# Reading a nanobody interface with a phage tail assembly protein

The starting design is a nanobody (VHH) modelled with its three binding loops, CDR1 to CDR3, against a largely helical surface of its target, a phage tail assembly protein.

Starting nanobody: QVQLVESGGGLVQAGDSLRLSCAASGRTKGLFIMGWFRQAPGKERERVASINLVIGSIDYADSVKGRFTISRDNAKRTLYLQMNTLKPEDTAVYYCAARYFFRDYYWGQGTQVTVSS

Target: MMADTVDFRLDYPVEFKGEKIEVLSFRRRKARDLVAMDAVKGDMAKTMAMYASMCGRPLPVIEDMDADDFERMVEATLPLMGKAAAVAAAVAERQAKEPASP

Modelled complex:
């Protein structure tokens, strides 16, 4: 049975406003997580915004992660992303609406 | 790390279609972005189309929107570029590219696309 959540332990904890964060708890990706990406520009920033939304942490927490921890997190959370084809289609449709048609 | 092999280039006439393929092998887990770039003689290499493999977003250069479609076969580790309504200005060497987080792109060898009028 696949889990609906992933508790991801950091090898290098992140400190944020006095809290030492050692674990990030991710839930399955929802449509609101994709909307969170619209507030930022760039593939890296959008990816980080999605993860922040999925774990309920402020974006700086994700931004301050060790790079090796980030890569491990990406692999650990793949089961939570849903079907890639459905996500790609939804994002492509959104991008087609944002630019004016030639 | 990841190895990329392009195929499908060639000489076609304006208005024709062509489909490029990119086979990925080696370390393909953890890839962040895959895409197609092109370089015409005397010009800098430019991004044509890309897919963010984590979030699924797709981006196209303005010059190819509506004519080119990037896609990926989930099972076969293959990236495609369907190029419709080709123009002479699409003439270039087309490169498949992939990158991990916090790293520069890895490149394929490139495949020549030539569009005659």

Numbering is sequential along each chain and follows no antibody scheme. In CDR1, Phe32 lies against target Asp43, Met44 and Thr47, while Ile33 meets that same aspartate. In CDR2, Asn52 hydrogen-bonds to target Thr47, Val54 makes a backbone hydrogen bond to target Arg29, and Ile55 nestles among target Met37, Lys46, Thr47 and Met50. From CDR3, Phe101 and Phe102 cover a greasy patch around target Met44 and Phe70.

Structures and outcomes here are computed, not measured, with each substitution judged by how a structure predictor rates the interface. Every round starts from the best design so far, called the parent.

## Round 1: I58T and F102S

Q: Binder Ile58 touches target Ala92, and binder Phe102 rests on target Met44, Met48, Ala67 and Phe70. What happens when both become small and polar?

A: Predicted binding is about unchanged, and the parent stays. Neither new residue holds a steady contact, but gains elsewhere, including a backbone hydrogen bond from binder Ile55 to target Arg29, may compensate.

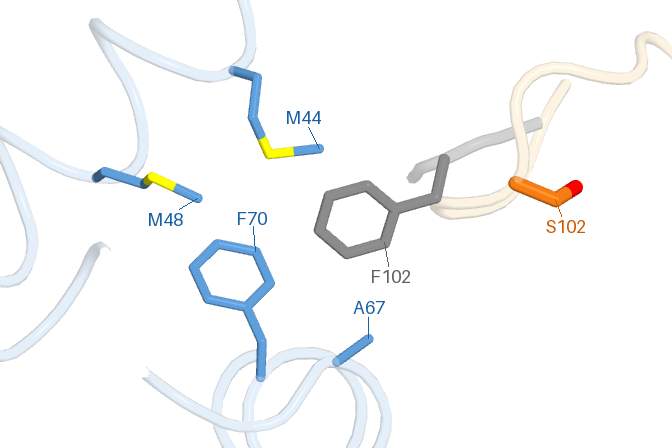
F102S beside target Met44, Met48, Ala67 and Phe70, with the old side chain gray, the new one orange and target residues blue. The close-ups each come from a single predicted structure, whose polar contacts are dashed; only those that persist from model to model count as bonds in the text.

## Round 2: K29R

Q: Lys29 in CDR1 only grazes target Glu75. Does arginine, with its broader charged tip, make a difference?

A: The two designs come out level, so lysine remains. The arginine merely brushes target Glu75 and Leu78, probably too lightly to matter.

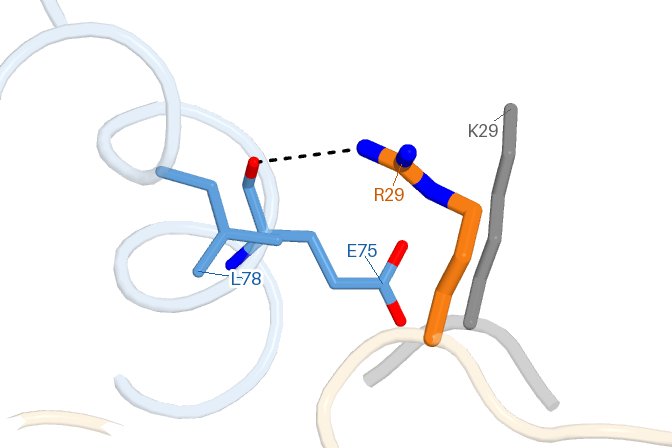
K29R near target Glu75 and Leu78.

## Round 3: F32D and I33L

Q: Binder Phe32 covers target Asp43, Met44 and Thr47, and binder Ile33 also meets Asp43. How do aspartate and leucine fare in their places?

A: The pair is predicted to impair binding and is dropped. The model cannot place this nanobody with confidence. A negative charge near target Asp43 is a plausible cause, though the leucine may contribute.

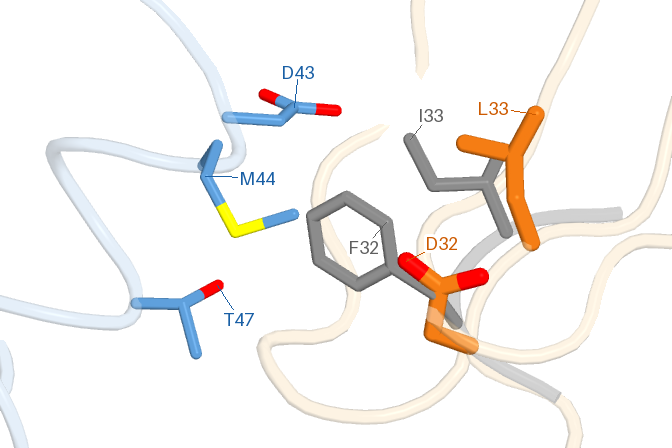
F32D and I33L with target Asp43, Met44 and Thr47.

## Round 4: Y100H

Q: Tyr100 in CDR3 has no lasting contact with the target. What follows from giving it histidine's smaller ring?

A: Y100H comes out ahead in the prediction and joins the parent. The histidine has no steady contact either, but the pose shifts. Binder Val54 reaches target Val74, binder Phe101 trades target Thr47 for Glu71, and the backbone bond to target Arg29 passes from binder Val54 to Ile55. These exchanges do not clearly explain the gain, which may reflect loop shape.

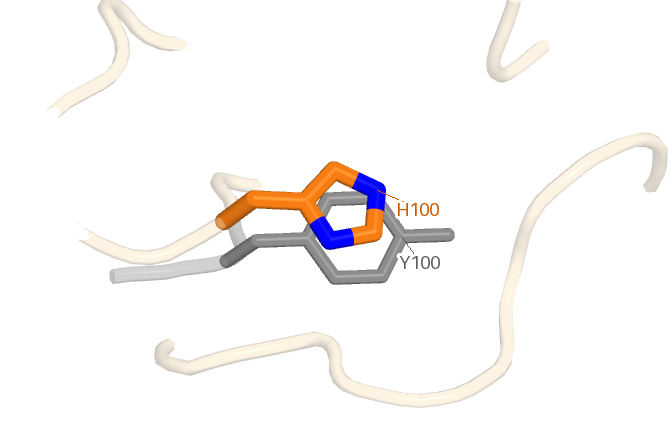
Y100H, with no target residue near enough to draw.

## Round 5: K29R

Q: With His100 in place, binder Lys29 has no steady partner on the target. How does arginine do in this setting?

A: This time it is inferior by the score and is set aside. It again skims target Glu75 and Leu78, while the pose moves and the newly gained contacts with target Val74 and Glu71 disappear. Those losses may outweigh so faint a touch.

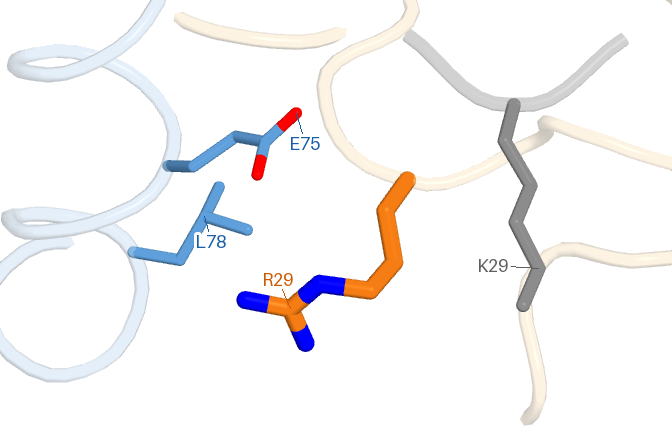
K29R alongside target Glu75 and Leu78.

## Round 6: F32V and I55Y

Q: Binder Phe32 now leans on target Asp43 and Met44. Binder Ile55 fits against target Met37, Thr47 and Met50, with a backbone bond to target Arg29. What if the first shrinks to valine and the second grows to tyrosine?

A: The combination is computed to be strongly unfavorable and is discarded. No reliable pose emerges. Valine may leave a gap and tyrosine may crowd its site, but their effects cannot be separated.

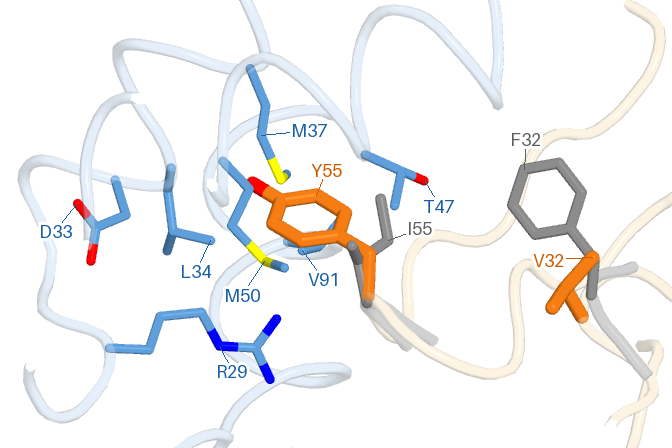
I55Y and F32V laid onto the parent's pose, with target residues including Arg29, Met37, Thr47 and Met50.

## Round 7: F101L

Q: Phe101 in CDR3 spans target Met44, Phe70, Glu71 and Val74. What does leucine, still hydrophobic but without a ring, do here?

A: It comes out behind in the prediction, and phenylalanine stays. Leucine keeps only target Met44 and Phe70. As the pose shifts, binder Arg103 gains a salt bridge to target Glu71, but CDR1 loses its contacts with target Asp43 and binder Asn52 loses its hydrogen bond. The cost seems to be spread across the loops.

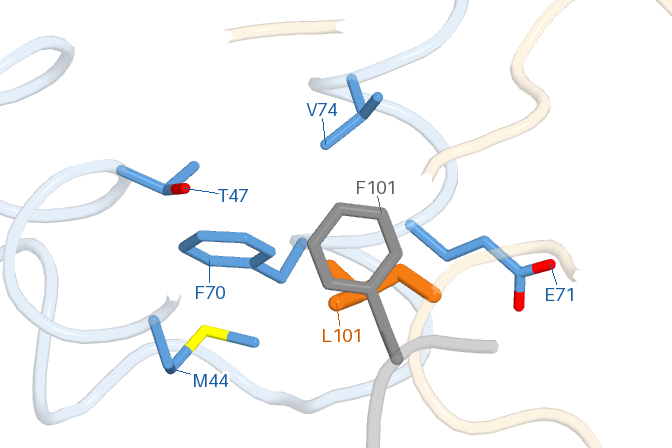
F101L among target Met44, Thr47, Phe70, Glu71 and Val74.

## Round 8: I33L

Q: Binder Ile33 sits against target Asp43. Leucine is the same size but branches farther from the backbone. Does that matter?

A: The substitution is predicted to be harmful and is not kept. Leucine scarcely reaches Asp43, and the backbone bond from binder Ile55 to target Arg29 is lost, although CDR3 gains contact with target Met48. Isoleucine's shape may help position the neighboring loops.

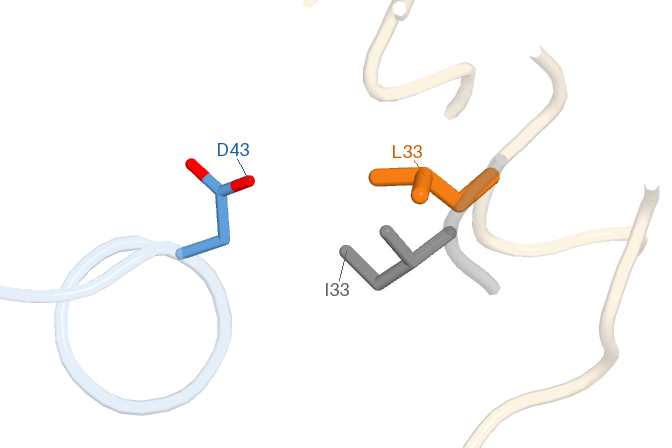
I33L next to target Asp43.

## Round 9: K29R and F101V

Q: Binder Lys29 still lacks a steady contact, and binder Phe101 still spans target Met44, Phe70, Glu71 and Val74. What comes of pairing arginine at the first with valine at the second?

A: Together they are predicted to improve binding, and both are carried forward. In a shifted pose, the valine touches target Phe70 and Glu71. The arginine lies along target Glu75 and Leu78, forming a salt bridge with that glutamate and a hydrogen bond to its backbone. Binder Arg27 pairs with target Glu71, and binder Ser57 hydrogen-bonds to target Asp43, which CDR1 releases.

K29R alone does not help this parent, so the smaller valine may allow a pose in which the arginine can engage. F101V is untested alone, however, and the credit belongs to the pair.

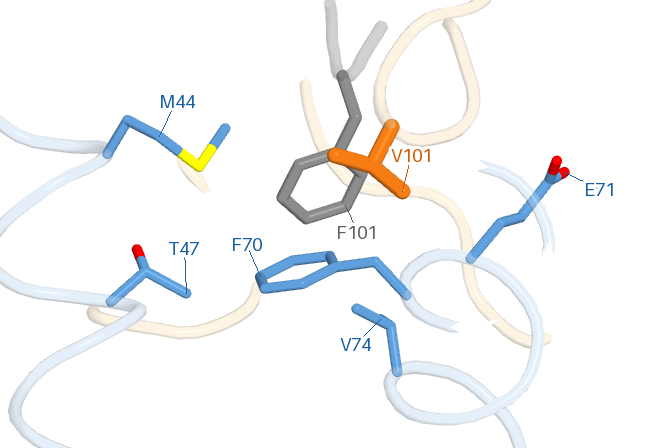
F101V with target Met44, Thr47, Phe70, Glu71 and Val74.

## Round 10: V101N

Q: Binder Val101 meets target Phe70 and Glu71. How does asparagine, similar in size but polar, compare?

A: It falls far behind in the prediction, so valine stays. Only the contact with target Phe70 survives. An amide probably pays a price for shedding water beside that ring without finding a hydrogen-bond partner.

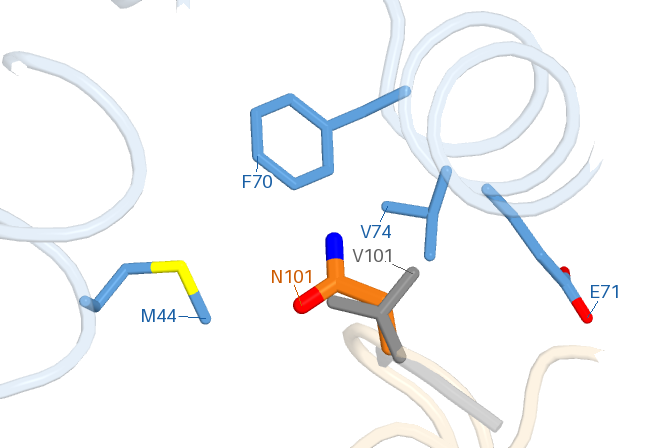
V101N facing target Met44, Phe70, Glu71 and Val74.

## Round 11: F32Y

Q: Binder Phe32 now rests on target Met44 and Thr47. What is the effect of adding a hydroxyl to its ring?

A: F32Y is superior by the score and enters the parent. Tyrosine keeps both contacts and adds hydrogen bonds to target Thr47 and the backbone of target Asp43. The pose adjusts, giving binder Ile58 a backbone bond to target Gln95. A ring with a polar tip appears to suit a site that mixes greasy surface with hydrogen-bond partners.

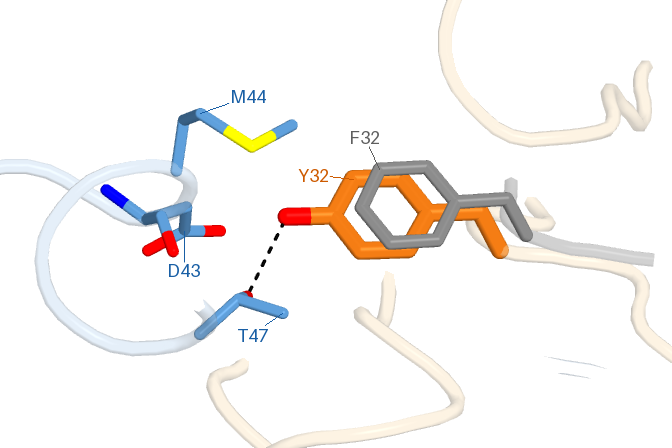
F32Y against target Asp43, Met44 and Thr47.

## Round 12: I55T

Q: Ile55 in CDR2 is now surrounded by target Met37, Asp43, Lys46 and Thr47. How does the smaller, more polar threonine do in this mixed company?

A: It is computed to be unfavorable, and isoleucine is retained. Threonine touches target Met37, Thr47 and Met50. Binder Ser57 and Ile58 lose their hydrogen bonds, while binder Tyr32 and Asn52 gain others. Isoleucine's nonpolar bulk may seat this loop better.

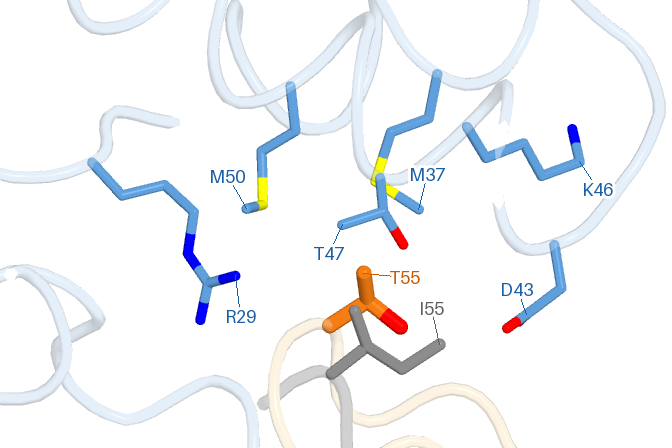
I55T amid target Arg29, Met37, Asp43, Lys46, Thr47 and Met50.

## Round 13: G56L and F102D

Q: Binder Gly56 lightly brushes target Ala88 and Val91, and binder Phe102 lies on target Met44, Ala67 and Phe70. What happens with leucine and aspartate, respectively?

A: The pair is predicted to impair binding severely, and the parent stands. The model settles on no trustworthy pose. Leucine could strain a turn that relies on glycine, aspartate could be costly on a hydrophobic patch, or both.

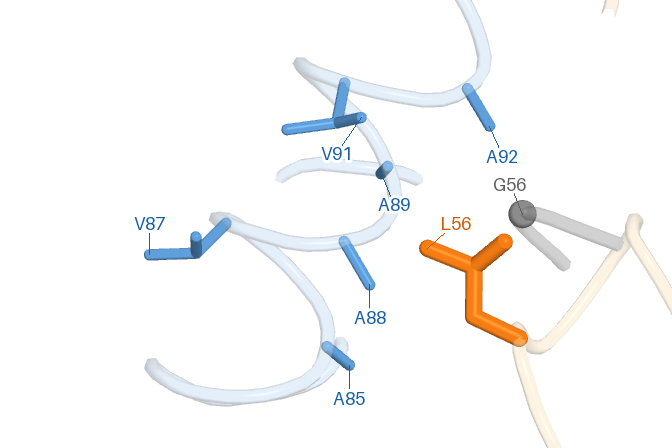
G56L near target Val87, Ala88, Val91 and Ala92.

## Round 14: I58Y

Q: Binder Ile58 makes a backbone hydrogen bond to target Gln95. Does a large aromatic side chain change anything?

A: I58Y is predicted to be harmless but no real gain, so it is not adopted. Tyrosine leans on target Ala92 in place of that bond, apparently an even trade.

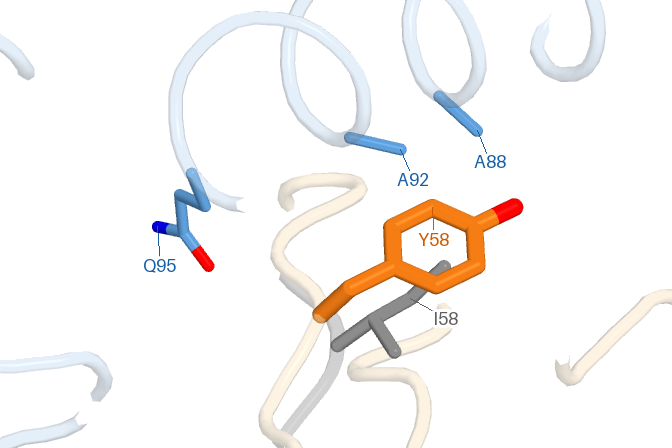
I58Y beside target Ala88, Ala92 and Gln95.

## Round 15: I55E

Q: Binder Ile55 touches target Met37 and Thr47, along with the positive Lys46 and the negative Asp43. How does glutamate fare between those charges?

A: It is far inferior by the score and is rejected. Glutamate retains packing only with target Met37 and lands close to target Asp43. Repulsion between the acids likely compounds the loss of hydrophobic contact.

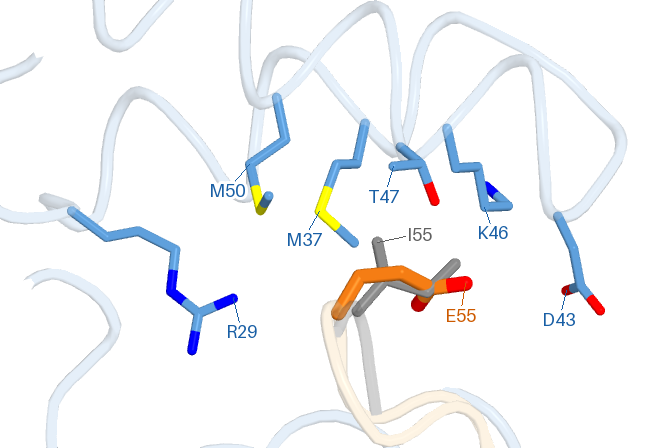
I55E with target Arg29, Met37, Asp43, Lys46, Thr47 and Met50.

## Round 16: V101T

Q: Binder Val101 contacts target Phe70 and Glu71. What if one of its methyl groups becomes a hydroxyl?

A: The prediction is roughly a tie, and valine remains. Threonine touches target Phe70 and Val74, while binder Ile58 loses its bond to target Gln95. Unlike asparagine, threonine preserves valine's branched shape and a methyl group, which may be why its polarity is tolerated.

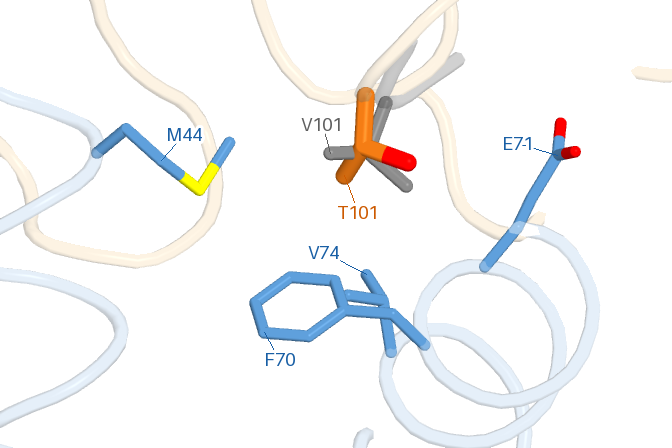
V101T near target Met44, Phe70, Glu71 and Val74.

## Round 17: Y32M and I58H

Q: Binder Tyr32 lies on target Met44 and Thr47 and hydrogen-bonds to Thr47 and the Asp43 backbone. Binder Ile58 has its backbone bond to target Gln95. What do methionine and histidine bring?

A: They are computed to be strongly unfavorable, and neither is kept. Methionine preserves the packing without the hydrogen bonds, and histidine hardly reaches target Gln95. Since other substitutions at binder position 58 are tolerated, losing tyrosine is the likelier cause, though this round does not isolate it.

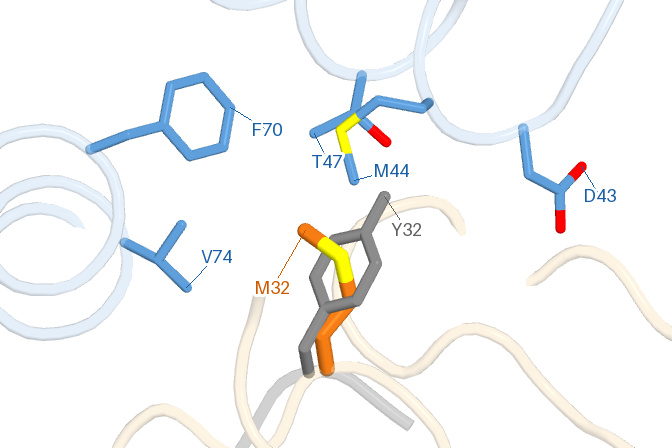
Y32M with target Asp43, Met44, Thr47, Phe70 and Val74.

## The resulting design and what the target wants

The best design is the parent from round 11, carrying K29R, F32Y, Y100H and F101V. It comes out far ahead of the start in the prediction, with moderate confidence in its modelled interface.

Final nanobody: QVQLVESGGGLVQAGDSLRLSCAASGRTRGLYIMGWFRQAPGKERERVASINLVIGSIDYADSVKGRFTISRDNAKRTLYLQMNTLKPEDTAVYYCAARHVFRDYYWGQGTQVTVSS

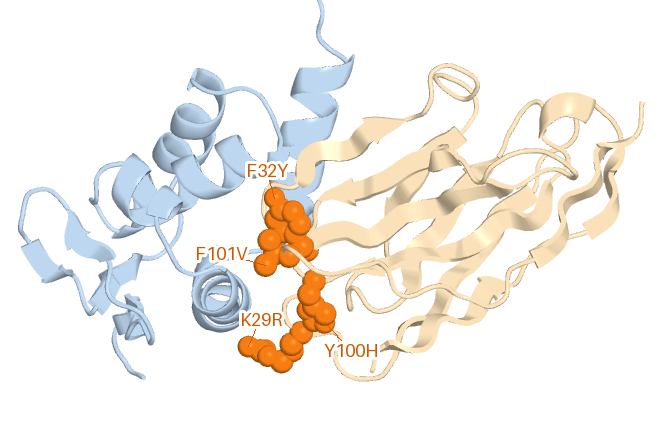
The final complex, with the target pale blue, the binder pale orange and the side chains that differ from the start as orange spheres.

Around target Asp43, Met44 and Thr47, the predictions favor packing combined with hydrogen bonds. Binder position 32 does best with tyrosine, which supplies both, and position 55 with the branched, nonpolar isoleucine. Binder Ser57 adds a bond to target Asp43, while binder Val54 and Ile58 make backbone bonds to target Arg29 and Gln95, respectively.

At target Phe70, the favored pose uses a compact, branched residue at binder position 101, either valine or threonine. Binder Phe102 shares this patch, although the starting design tolerates serine there alongside I58T. The neighboring acids are met by arginines: binder Arg27 pairs with target Glu71 and Glu75, binder Arg29 with target Glu75, and binder Arg103 with target Asp68 and Glu71.

In the binder, the predictions argue against glutamate or threonine at 55, asparagine at 101 and, in the earlier pose, leucine at 33 or 101. Removing the ring at 32, enlarging 55 or 56, and placing an acid at 102 all look risky, though each appears only in a pair. Above all, the predictions favor judging a side chain in its setting: His100 helps without a steady target contact, and K29R comes out ahead only in the company of F101V.